The target was a DUF192 domain-containing protein from Proteiniclasticum.

Target sequence: MTVVLKKENGEVLLENLKEAQGFMGRFKGLMGKTSLPDNEGLRITPCNSIHCFFMRMNIDVLFLDENLCVVHTIFDMKPWRISKVIRGAKSVVEAESGVFQGKVKVGDCLSIGT

Starting antibody Fv, with the heavy and light chains each numbered sequentially: VH: QVQLVQSGAEVKKPGSSVKVSCKASGGNPKEYLISWVRQAPGQGLEWMGWITFAADQTNYAQKFQGRVIITADESSNTAYMELNSLKSEDTAVYYCAKGVPTGGHYLMASGGVVMAIWGQGTMVTVSS VL: DIVLTQTPLSLPVSLGDQASISCRSSQSLLNSNYGNNLHWYLQKPGQSPKLLIYKVSNRFSGVPDRFSGSGSGTDFTLKISRVEAEDLGVYFCSQEGVLVRYTFGAGTKLELK

Computed backbone of the complex, before any changes:
Amino acid sequence: MTVVLKKENGEVLLENLKEAQGFMGRFKGLMGKTSLPDNEGLRITPCNSIHCFFMRMNIDVLFLDENLCVVHTIFDMKPWRISKVIRGAKSVVEAESGVFQGKVKVGDCLSIGT
Amino acid sequence: QVQLVQSGAEVKKPGSSVKVSCKASGGNPKEYLISWVRQAPGQGLEWMGWITFAADQTNYAQKFQGRVIITADESSNTAYMELNSLKSEDTAVYYCAKGVPTGGHYLMASGGVVMAIWGQGTMVTVSS
Amino acid sequence: DIVLTQTPLSLPVSLGDQASISCRSSQSLLNSNYGNNLHWYLQKPGQSPKLLIYKVSNRFSGVPDRFSGSGSGTDFTLKISRVEAEDLGVYFCSQEGVLVRYTFGAGTKLELK
Repeated sequence: MTVVLKKENGEVLLENLKEAQGFMGRFKGLMGKTSLPDNEGLRITPCNSIHCFFMRMNIDVLFLDENLCVVHTIFDMKPWRISKVIRGAKSVVEAESGVFQGKVKVGDCLSIGT
Repeated sequence: QVQLVQSGAEVKKPGSSVKVSCKASGGNPKEYLISWVRQAPGQGLEWMGWITFAADQTNYAQKFQGRVIITADESSNTAYMELNSLKSEDTAVYYCAKGVPTGGHYLMASGGVVMAIWGQGTMVTVSS
Repeated sequence: DIVLTQTPLSLPVSLGDQASISCRSSQSLLNSNYGNNLHWYLQKPGQSPKLLIYKVSNRFSGVPDRFSGSGSGTDFTLKISRVEAEDLGVYFCSQEGVLVRYTFGAGTKLELK
């Protein structure tokens, strides 16, 4: 299932937000790739910490509370890193590095829809 | 194919320290996540911590925090586990194990990591 | 920390029997990016543990198809359709979560009657 991620002002951040488990079914065809398709992001729920072990691309990461408000960001997170446990985070959205930087800050509230 | 070879058995007195080595061969050292797991005689498995070679980053089980030090030497492809202030309860076989991703790992954060490759174990006996 | 409870702790069998081992988690292991990160290891006498099944039901390389895993959330099962002598030993379930912090069940000893 794909949905759109937006800021409260209506600005579209991702046109193709997926739950990570759904992404796994596509992954066989992505073997050896170093990027996601344009406008694609992955949501991880429940989640208050992430690791990039074995990854082969840099990502931008948003940590969201239960109201989808941003409580923490990590931009250009390199492989083989692990974040701290982020208090108040209930989910994480990841996208390719550069997608959120300059567009999203702590305190922004987002919406997920069609 | 990755193989893990550990240092030999040790006999220690209470209050001392032990340092066990785990030498890896094969694979790419920058992709090593090495865990240490112990097993007391007749008992189950107990995870102690891990280290990533790429980031030189460690994580320790709460039970061993403050007593265990896990290190890596990239030049020799060797991980080390040091356990301090030994007690008789620390008598166990100590294993190293290499993590392997369970899928989705190249493009998705927080993929599962399973201990697929194990060393032969190192018996450490602590006796007074 | 997540506690894994295995039953039974000892499972006497005859060769050729079907065997079933249970692992129950103190909290759900279901995660949107992994599914259930519940794994099974076999430790034969005098040997290191060996990975048998990962992510509930996936057989690791070289593991015979007489081994199967099932379950979701908090309740998981390992089955052996026809026990062979090489299957004797102690079976452990494990999980690691998103923080990659491992815990193990206490083990189930599969042994001859």

All structures and binding effects reported here were predicted, and none was measured.

## Design 1

Heavy p.Glu31Val + heavy p.Pro101Met changed CDR-H1 and CDR-H3. Glu31 had formed a salt bridge with target Arg56 and rested against target Trp80, while Pro101 had lain against target Phe54. The pair greatly weakened predicted binding, and the starting design remained the incumbent. No reliable bound structure emerged. Losing the charge or the rigid proline could each have been responsible.

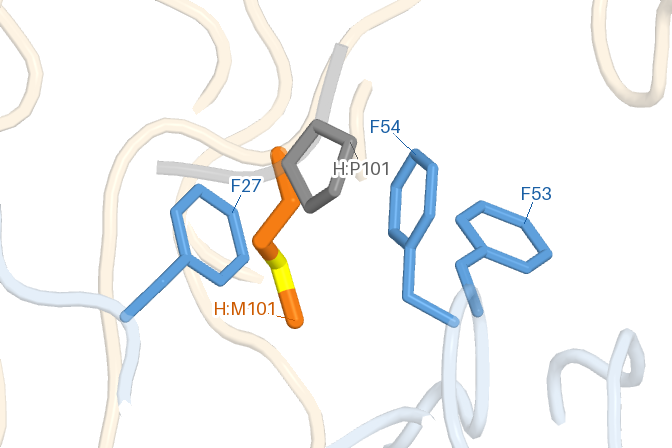
Heavy p.Pro101Met, with the old side chain in gray, the new one in orange and target Phe27, Phe53 and Phe54 in blue. The close-ups each come from a single predicted structure, whose polar contacts are dashed; the text counts only contacts that most of the models share.

## Design 2

Heavy p.Val113Tyr + light p.Val98Ile enlarged a CDR-H3 valine that had contacted target Phe54 and a CDR-L3 valine that had grazed target Ser49 and His51. With these substitutions, affinity was expected to fall sharply, and neither was kept. The variant could not be placed on the target with confidence. Tyrosine was much the larger change and may have crowded Phe54, although it was not tested alone.

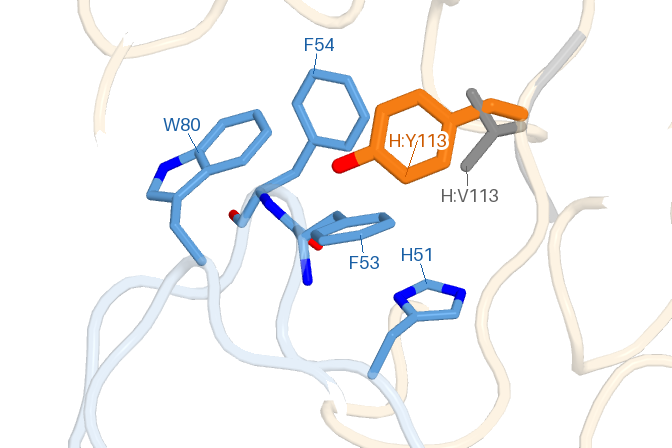
Heavy p.Val113Tyr, with the variant laid onto the earlier design's pose beside target His51, Phe53, Phe54 and Trp80.

## Design 3

Light p.Tyr34Phe + light p.Val98Ile removed a hydroxyl from CDR-L1 and lengthened a side chain in CDR-L3. Tyr34 had made no lasting target contact, and Val98 had only brushed target Ser49 and His51. Of the incumbent and this variant, the better predicted binder was the variant, and both substitutions were carried forward.

Ile98 settled against target Cys47 and Ser49, while Phe34 still had no consistent partner. Added hydrophobic surface may have helped, but neither substitution could be credited alone. That Ile98 was acceptable here pointed to heavy Tyr113 as the likelier problem in Design 2.

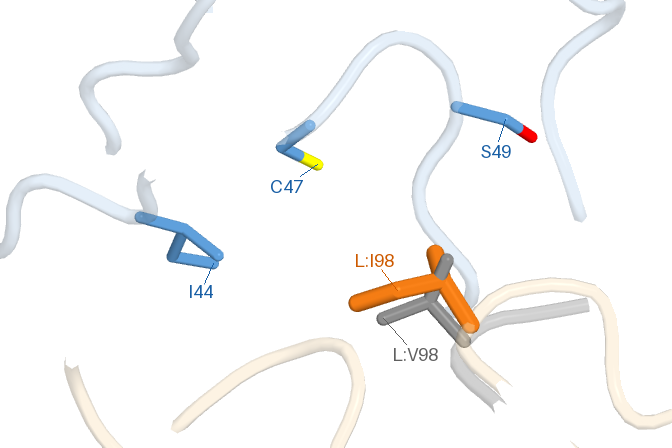
Light p.Val98Ile with target Ile44, Cys47 and Ser49.

## Design 4

Heavy p.Leu107Phe replaced a CDR-H3 leucine that had sat among target Phe27, Leu30, Thr34, Ser35, Leu36 and Met57. It had essentially no effect on predicted binding, and the incumbent stood. The ring kept those neighbors and also reached target Phe23 and Lys33. The pocket apparently had room for more bulk without rewarding it.

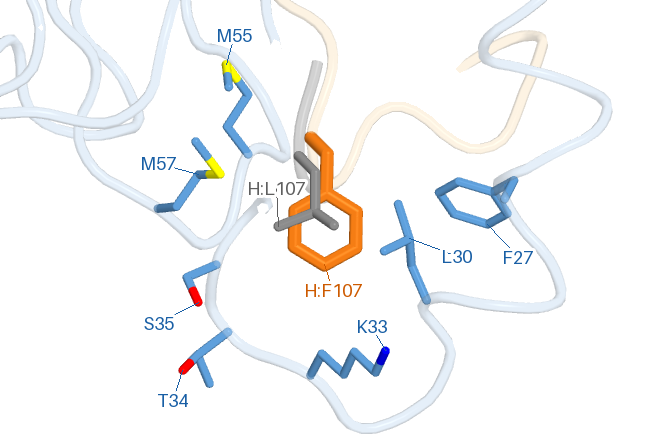
Heavy p.Leu107Phe among target Phe27, Leu30, Lys33, Thr34, Ser35, Met55 and Met57.

## Design 5

Heavy p.Leu107Ala shortened the same leucine, which had spanned the pocket from target Phe27 and Leu30 to Leu36 and Met57. With alanine there, affinity was expected to stay about level, and leucine was retained. Ala107 touched only target Leu36 and Met57, while heavy Tyr106 gained contact with target Gly32. Despite its many neighbors, the leucine side chain seemed to contribute little that was indispensable.

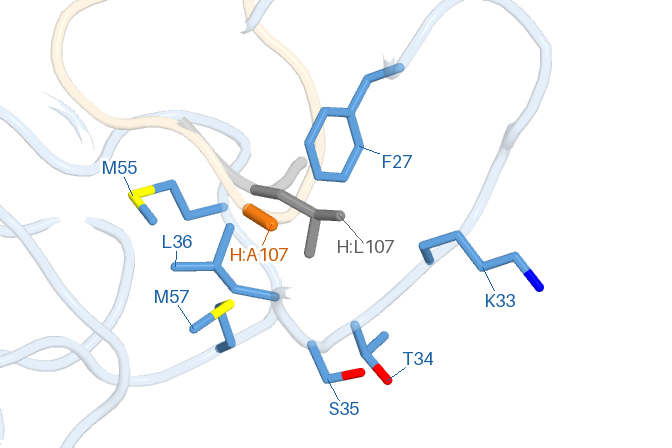
Heavy p.Leu107Ala among target Phe27, Lys33, Thr34, Ser35, Leu36, Met55 and Met57.

## Design 6

Heavy p.Leu107Phe + heavy p.Met108Ala enlarged the pocket leucine and trimmed the adjacent methionine, which had touched target Phe23, Phe27 and Leu42. Between the incumbent and the variant, neither was clearly the better predicted binder, so the incumbent stayed.

Ala108 held on to Phe23 alone. Phe107 added target Phe23 and Lys33 but left Phe27, which heavy Tyr106 picked up, and light Phe34 met target Met24. These aromatic rings may have made up for the missing methionine.

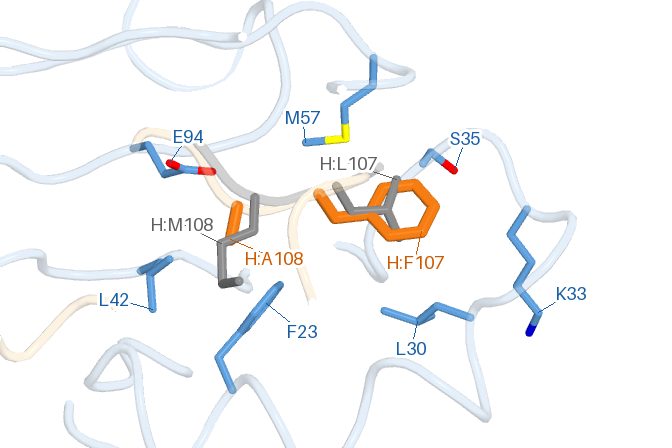
Heavy p.Leu107Phe + heavy p.Met108Ala with target Phe23, Leu30, Lys33, Ser35, Leu42, Met57 and Glu94.

## Design 7

Light p.Asn31His changed a CDR-L1 residue that had only skimmed target Ile44, Thr45 and Pro46. It improved predicted binding, and the variant became the incumbent.

His31 lay against Pro46 and hydrogen-bonded to its backbone, a natural pairing for a flat, polar ring. Light Ser32 lost its packing and backbone-to-backbone bond with target Thr45. In CDR-H2, heavy Thr52 and Gln57 gained hydrogen bonds to the backbone of target Trp80 and Ile82, respectively, and heavy Ala55 reached target Arg81. The benefit may therefore have come from how this particular Fv seated as a whole, as much as from the histidine's own contacts.

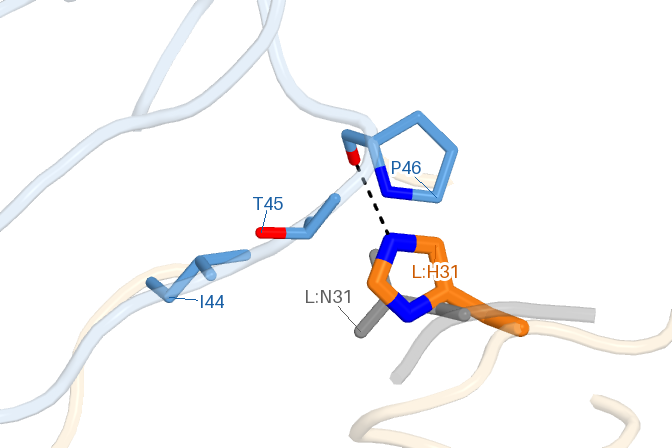
Light p.Asn31His beside target Ile44, Thr45 and Pro46.

## Design 8

Heavy p.Pro101Glu put a charge in place of the CDR-H3 proline that had rested on target Phe54. Affinity was predicted to drop steeply as a result, and proline was kept.

Glu101 instead contacted target Phe23 and formed a salt bridge with target Arg26. Heavy Tyr106 lost its hydrogen bond to target Arg56, and heavy Ala55 and Leu107 parted from target Trp80 and Leu36, respectively. Proline probably supplied both a nonpolar face and a loop shape that the salt bridge could not replace, which would also fit the methionine result in Design 1.

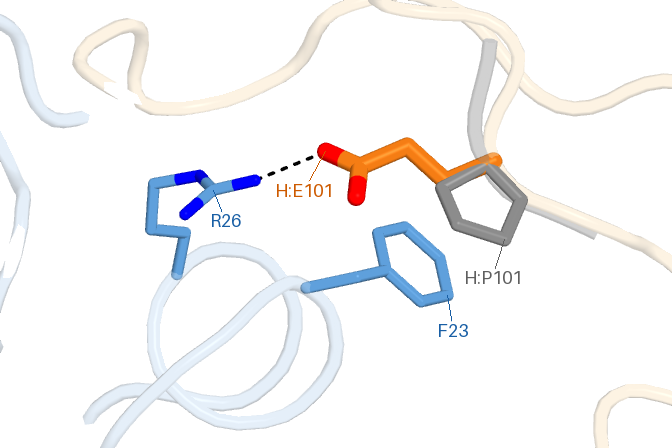
Heavy p.Pro101Glu, with the old binder laid onto the new pose beside target Phe23 and Arg26.

## Design 9

Heavy p.Leu33Arg + heavy p.His105Asn replaced a CDR-H1 leucine that had touched target Phe53 and a CDR-H3 histidine that had touched target Phe54. Of the two designs, the incumbent was by far the better predicted binder and was retained. The variant gave no trustworthy pose from which to read contacts. A charged arginine was plausibly a poor partner for Phe53, but losing the histidine ring could also have mattered.

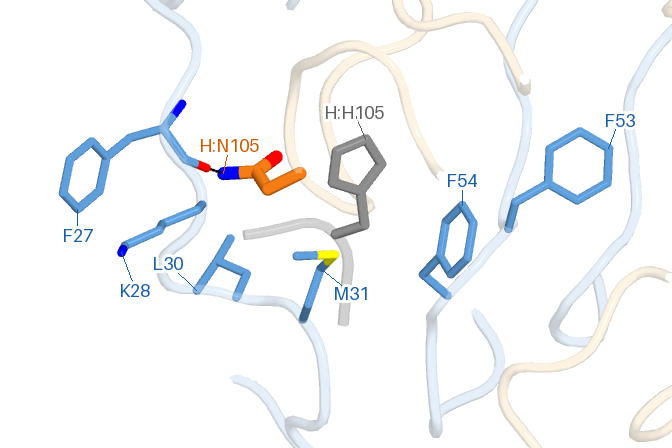
Heavy p.His105Asn with target Phe27, Lys28, Leu30, Met31, Phe53 and Phe54.

## Design 10

Heavy p.Met108Gly + light p.Phe34Gly removed two hydrophobic side chains. In the incumbent, Met108 had nestled among target Phe23, Met24, Phe27 and Leu42, and Phe34 had leaned on target Ile44. The pair severely weakened modelled binding and was dropped.

Gly108 made only glancing contact with target Ile44, His51 and Glu94, and Gly34 made none that persisted. Heavy Tyr106 gained target Phe27, but the CDR-H2 contacts acquired in Design 7 disappeared. Lost packing and looser loops were both plausible causes. Since alanine had been tolerated at heavy 108 alongside Phe107, the missing methionine was not necessarily to blame.

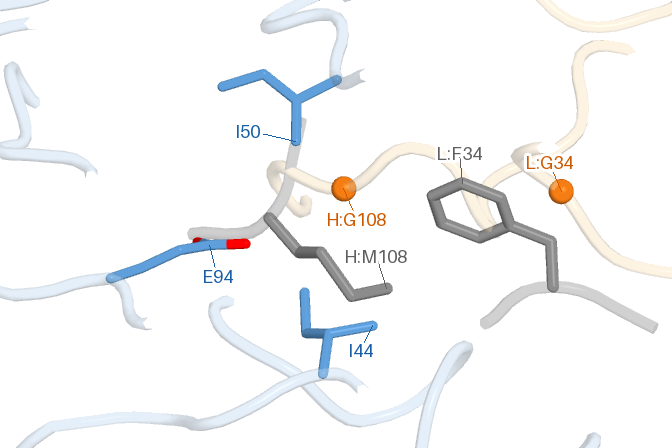
Heavy p.Met108Gly + light p.Phe34Gly, with the old binder laid onto the new pose beside target Ile44, Ile50 and Glu94.

## Design 11

Heavy p.Gly111Arg added a long, charged side chain to a CDR-H3 residue whose backbone had hydrogen-bonded to target His51. With this substitution, affinity was expected to rise, and the variant became the incumbent.

Arg111 preserved that bond and used its side chain to form another with the backbone of target Phe54. Nearby, heavy His105 reached target Phe23, and heavy Tyr106 traded a hydrogen bond to target Arg56 for bonds to the backbone of target Leu30 and Gly32. Heavy Leu107 let go of target Lys33 and Thr34. Arginine's reach and its ability to donate hydrogen bonds to a carbonyl probably anchored the loop more firmly.

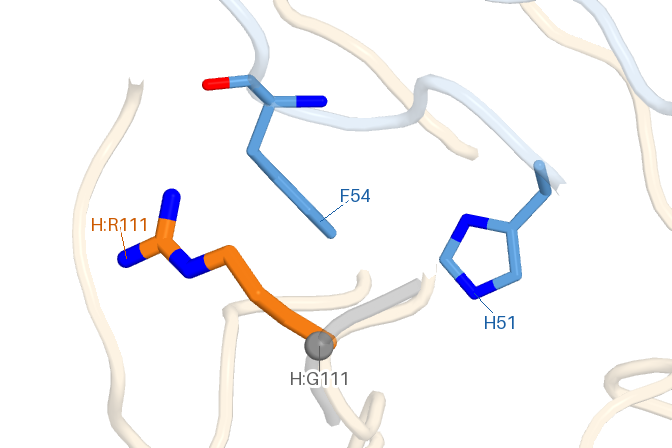
Heavy p.Gly111Arg with target His51 and Phe54.

## Design 12

Heavy p.Glu31Asp + light p.Asn36Asp shortened the CDR-H1 glutamate that had lain on target Trp80 and charged a CDR-L1 position with no regular target contact. Neither the variant nor the incumbent came out as the better predicted binder, and the pair was not adopted.

Asp31 only grazed target Phe54 and Trp80, and Asp36 remained unengaged. Heavy Leu33 gained contact with Trp80, perhaps compensating. The CDR-H2 contacts from Design 7 vanished again, this time without evident cost, suggesting that they were dispensable.

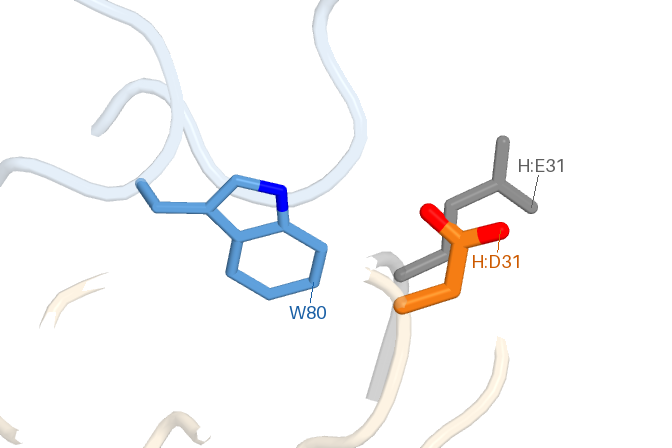
Heavy p.Glu31Asp beside target Trp80.

## Design 13

Light p.Ile98Val restored the original CDR-L3 valine where isoleucine had touched target Cys47. It left predicted binding about unchanged, and Ile98 stayed.

Val98 lightly brushed target Ser49, His51 and Ile82, and the same CDR-H2 contacts were lost. Meanwhile, heavy Glu31 regained its salt bridge with target Arg56, heavy Leu33 met target Trp80, and heavy His105 bonded to the backbone of target Leu30. Either these gains offset the losses or the extra methyl group mattered little in this background.

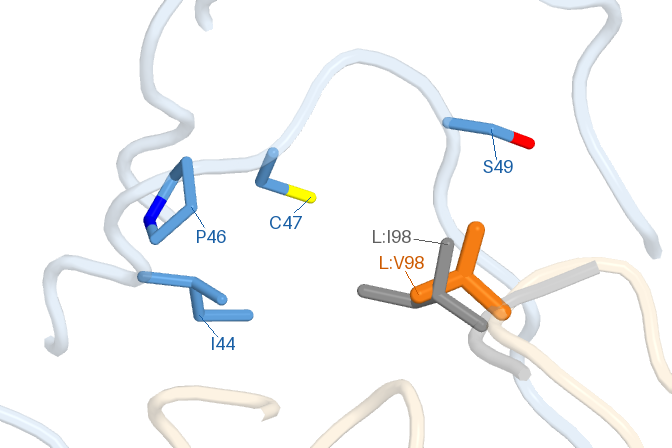
Light p.Ile98Val with target Ile44, Pro46, Cys47 and Ser49.

## Design 14

Heavy p.Arg111Leu put a nonpolar side chain where arginine had hydrogen-bonded to target His51 and Phe54. With leucine there, affinity was expected to decrease, so arginine was retained.

Leu111 kept the main-chain bond to His51 but offered none to the backbone of Phe54, and heavy Tyr106 lost its bond to the backbone of target Leu30. Arginine had now outperformed both glycine and leucine, implying that its long, polar side chain counted for more than bulk alone.

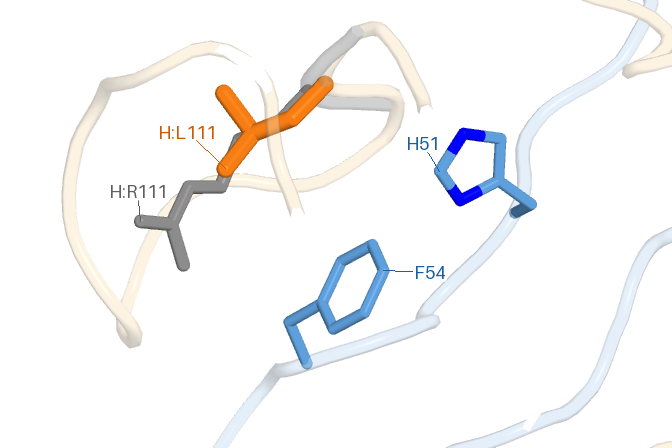
Heavy p.Arg111Leu with target His51 and Phe54.

## Design 15

Light p.His31Asn returned asparagine to the CDR-L1 position where histidine had rested on target Pro46 and bonded to its backbone. Of the two designs, neither was predicted to bind appreciably better, and His31 remained.

Asn31 kept the hydrogen bond without the packing. Light Ser32 recovered its earlier contacts with target Thr45, and light Asn33 met target Ile44. Heavy Lys30 and Thr52 lost hydrogen bonds with target Trp80, and heavy Ala55 left target Arg81. The histidine's advantage in Design 7 thus appeared to depend on context, with either residue serving once heavy Arg111 was present.

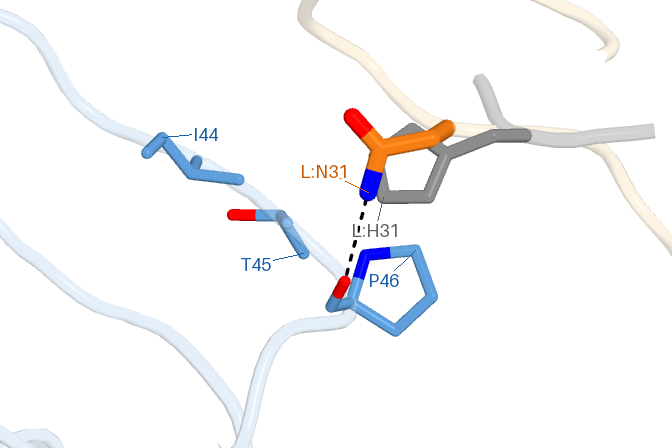
Light p.His31Asn beside target Ile44, Thr45 and Pro46.

## The resulting Fv

The best design overall was Design 11, carrying heavy p.Gly111Arg + light p.Asn31His + light p.Tyr34Phe + light p.Val98Ile. It was predicted to bind far better than the starting design, although its modelled interface was only moderately certain.

Final sequence: VH: QVQLVQSGAEVKKPGSSVKVSCKASGGNPKEYLISWVRQAPGQGLEWMGWITFAADQTNYAQKFQGRVIITADESSNTAYMELNSLKSEDTAVYYCAKGVPTGGHYLMASRGVVMAIWGQGTMVTVSS VL: DIVLTQTPLSLPVSLGDQASISCRSSQSLLHSNFGNNLHWYLQKPGQSPKLLIYKVSNRFSGVPDRFSGSGSGTDFTLKISRVEAEDLGVYFCSQEGILVRYTFGAGTKLELK

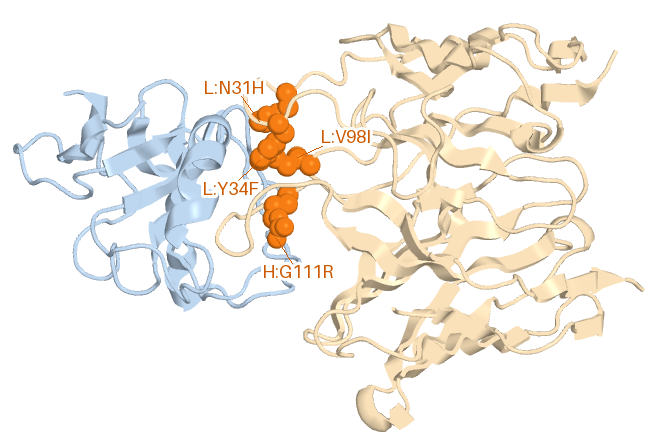
The whole final complex, with the target in pale blue, the binder in pale orange and the side chains that differ from the start as orange spheres.

## What the predictions favored

Heavy CDR-H3 carried much of the modelled interface, with the main chain of Tyr106, Ala109 and Ser110 bonding to target Arg56, Glu94 and His51, respectively. The clearest side-chain preferences were for proline at heavy 101, against target Phe54, and arginine at heavy 111, reaching that residue's backbone. Heavy Leu33, heavy Trp50, heavy Val113 and light Val100 gave target Phe53 and Phe54 a nonpolar cover. The predictions favored keeping Leu33 and Val113, though only on the evidence of paired substitutions, and the other two were never varied.

On the light chain, the predictions favored a hydrogen-bond donor at 31 for the backbone of target Pro46, and accepted either isoleucine or valine at 98. Phenylalanine at light 34, beside target Ile44, belonged to an improving pair but was never isolated. Heavy 107 was permissive, with alanine, leucine and phenylalanine faring alike.

The predictions argued most directly against glutamate at heavy 101 and leucine at heavy 111. They also disfavored the pairs that brought charge or bulk next to target Phe53 and Phe54, and glycine at heavy 108 and light 34 together. Extra contacts alone, whether in the pocket around heavy 107 or along CDR-H2, were a poor guide to predicted binding.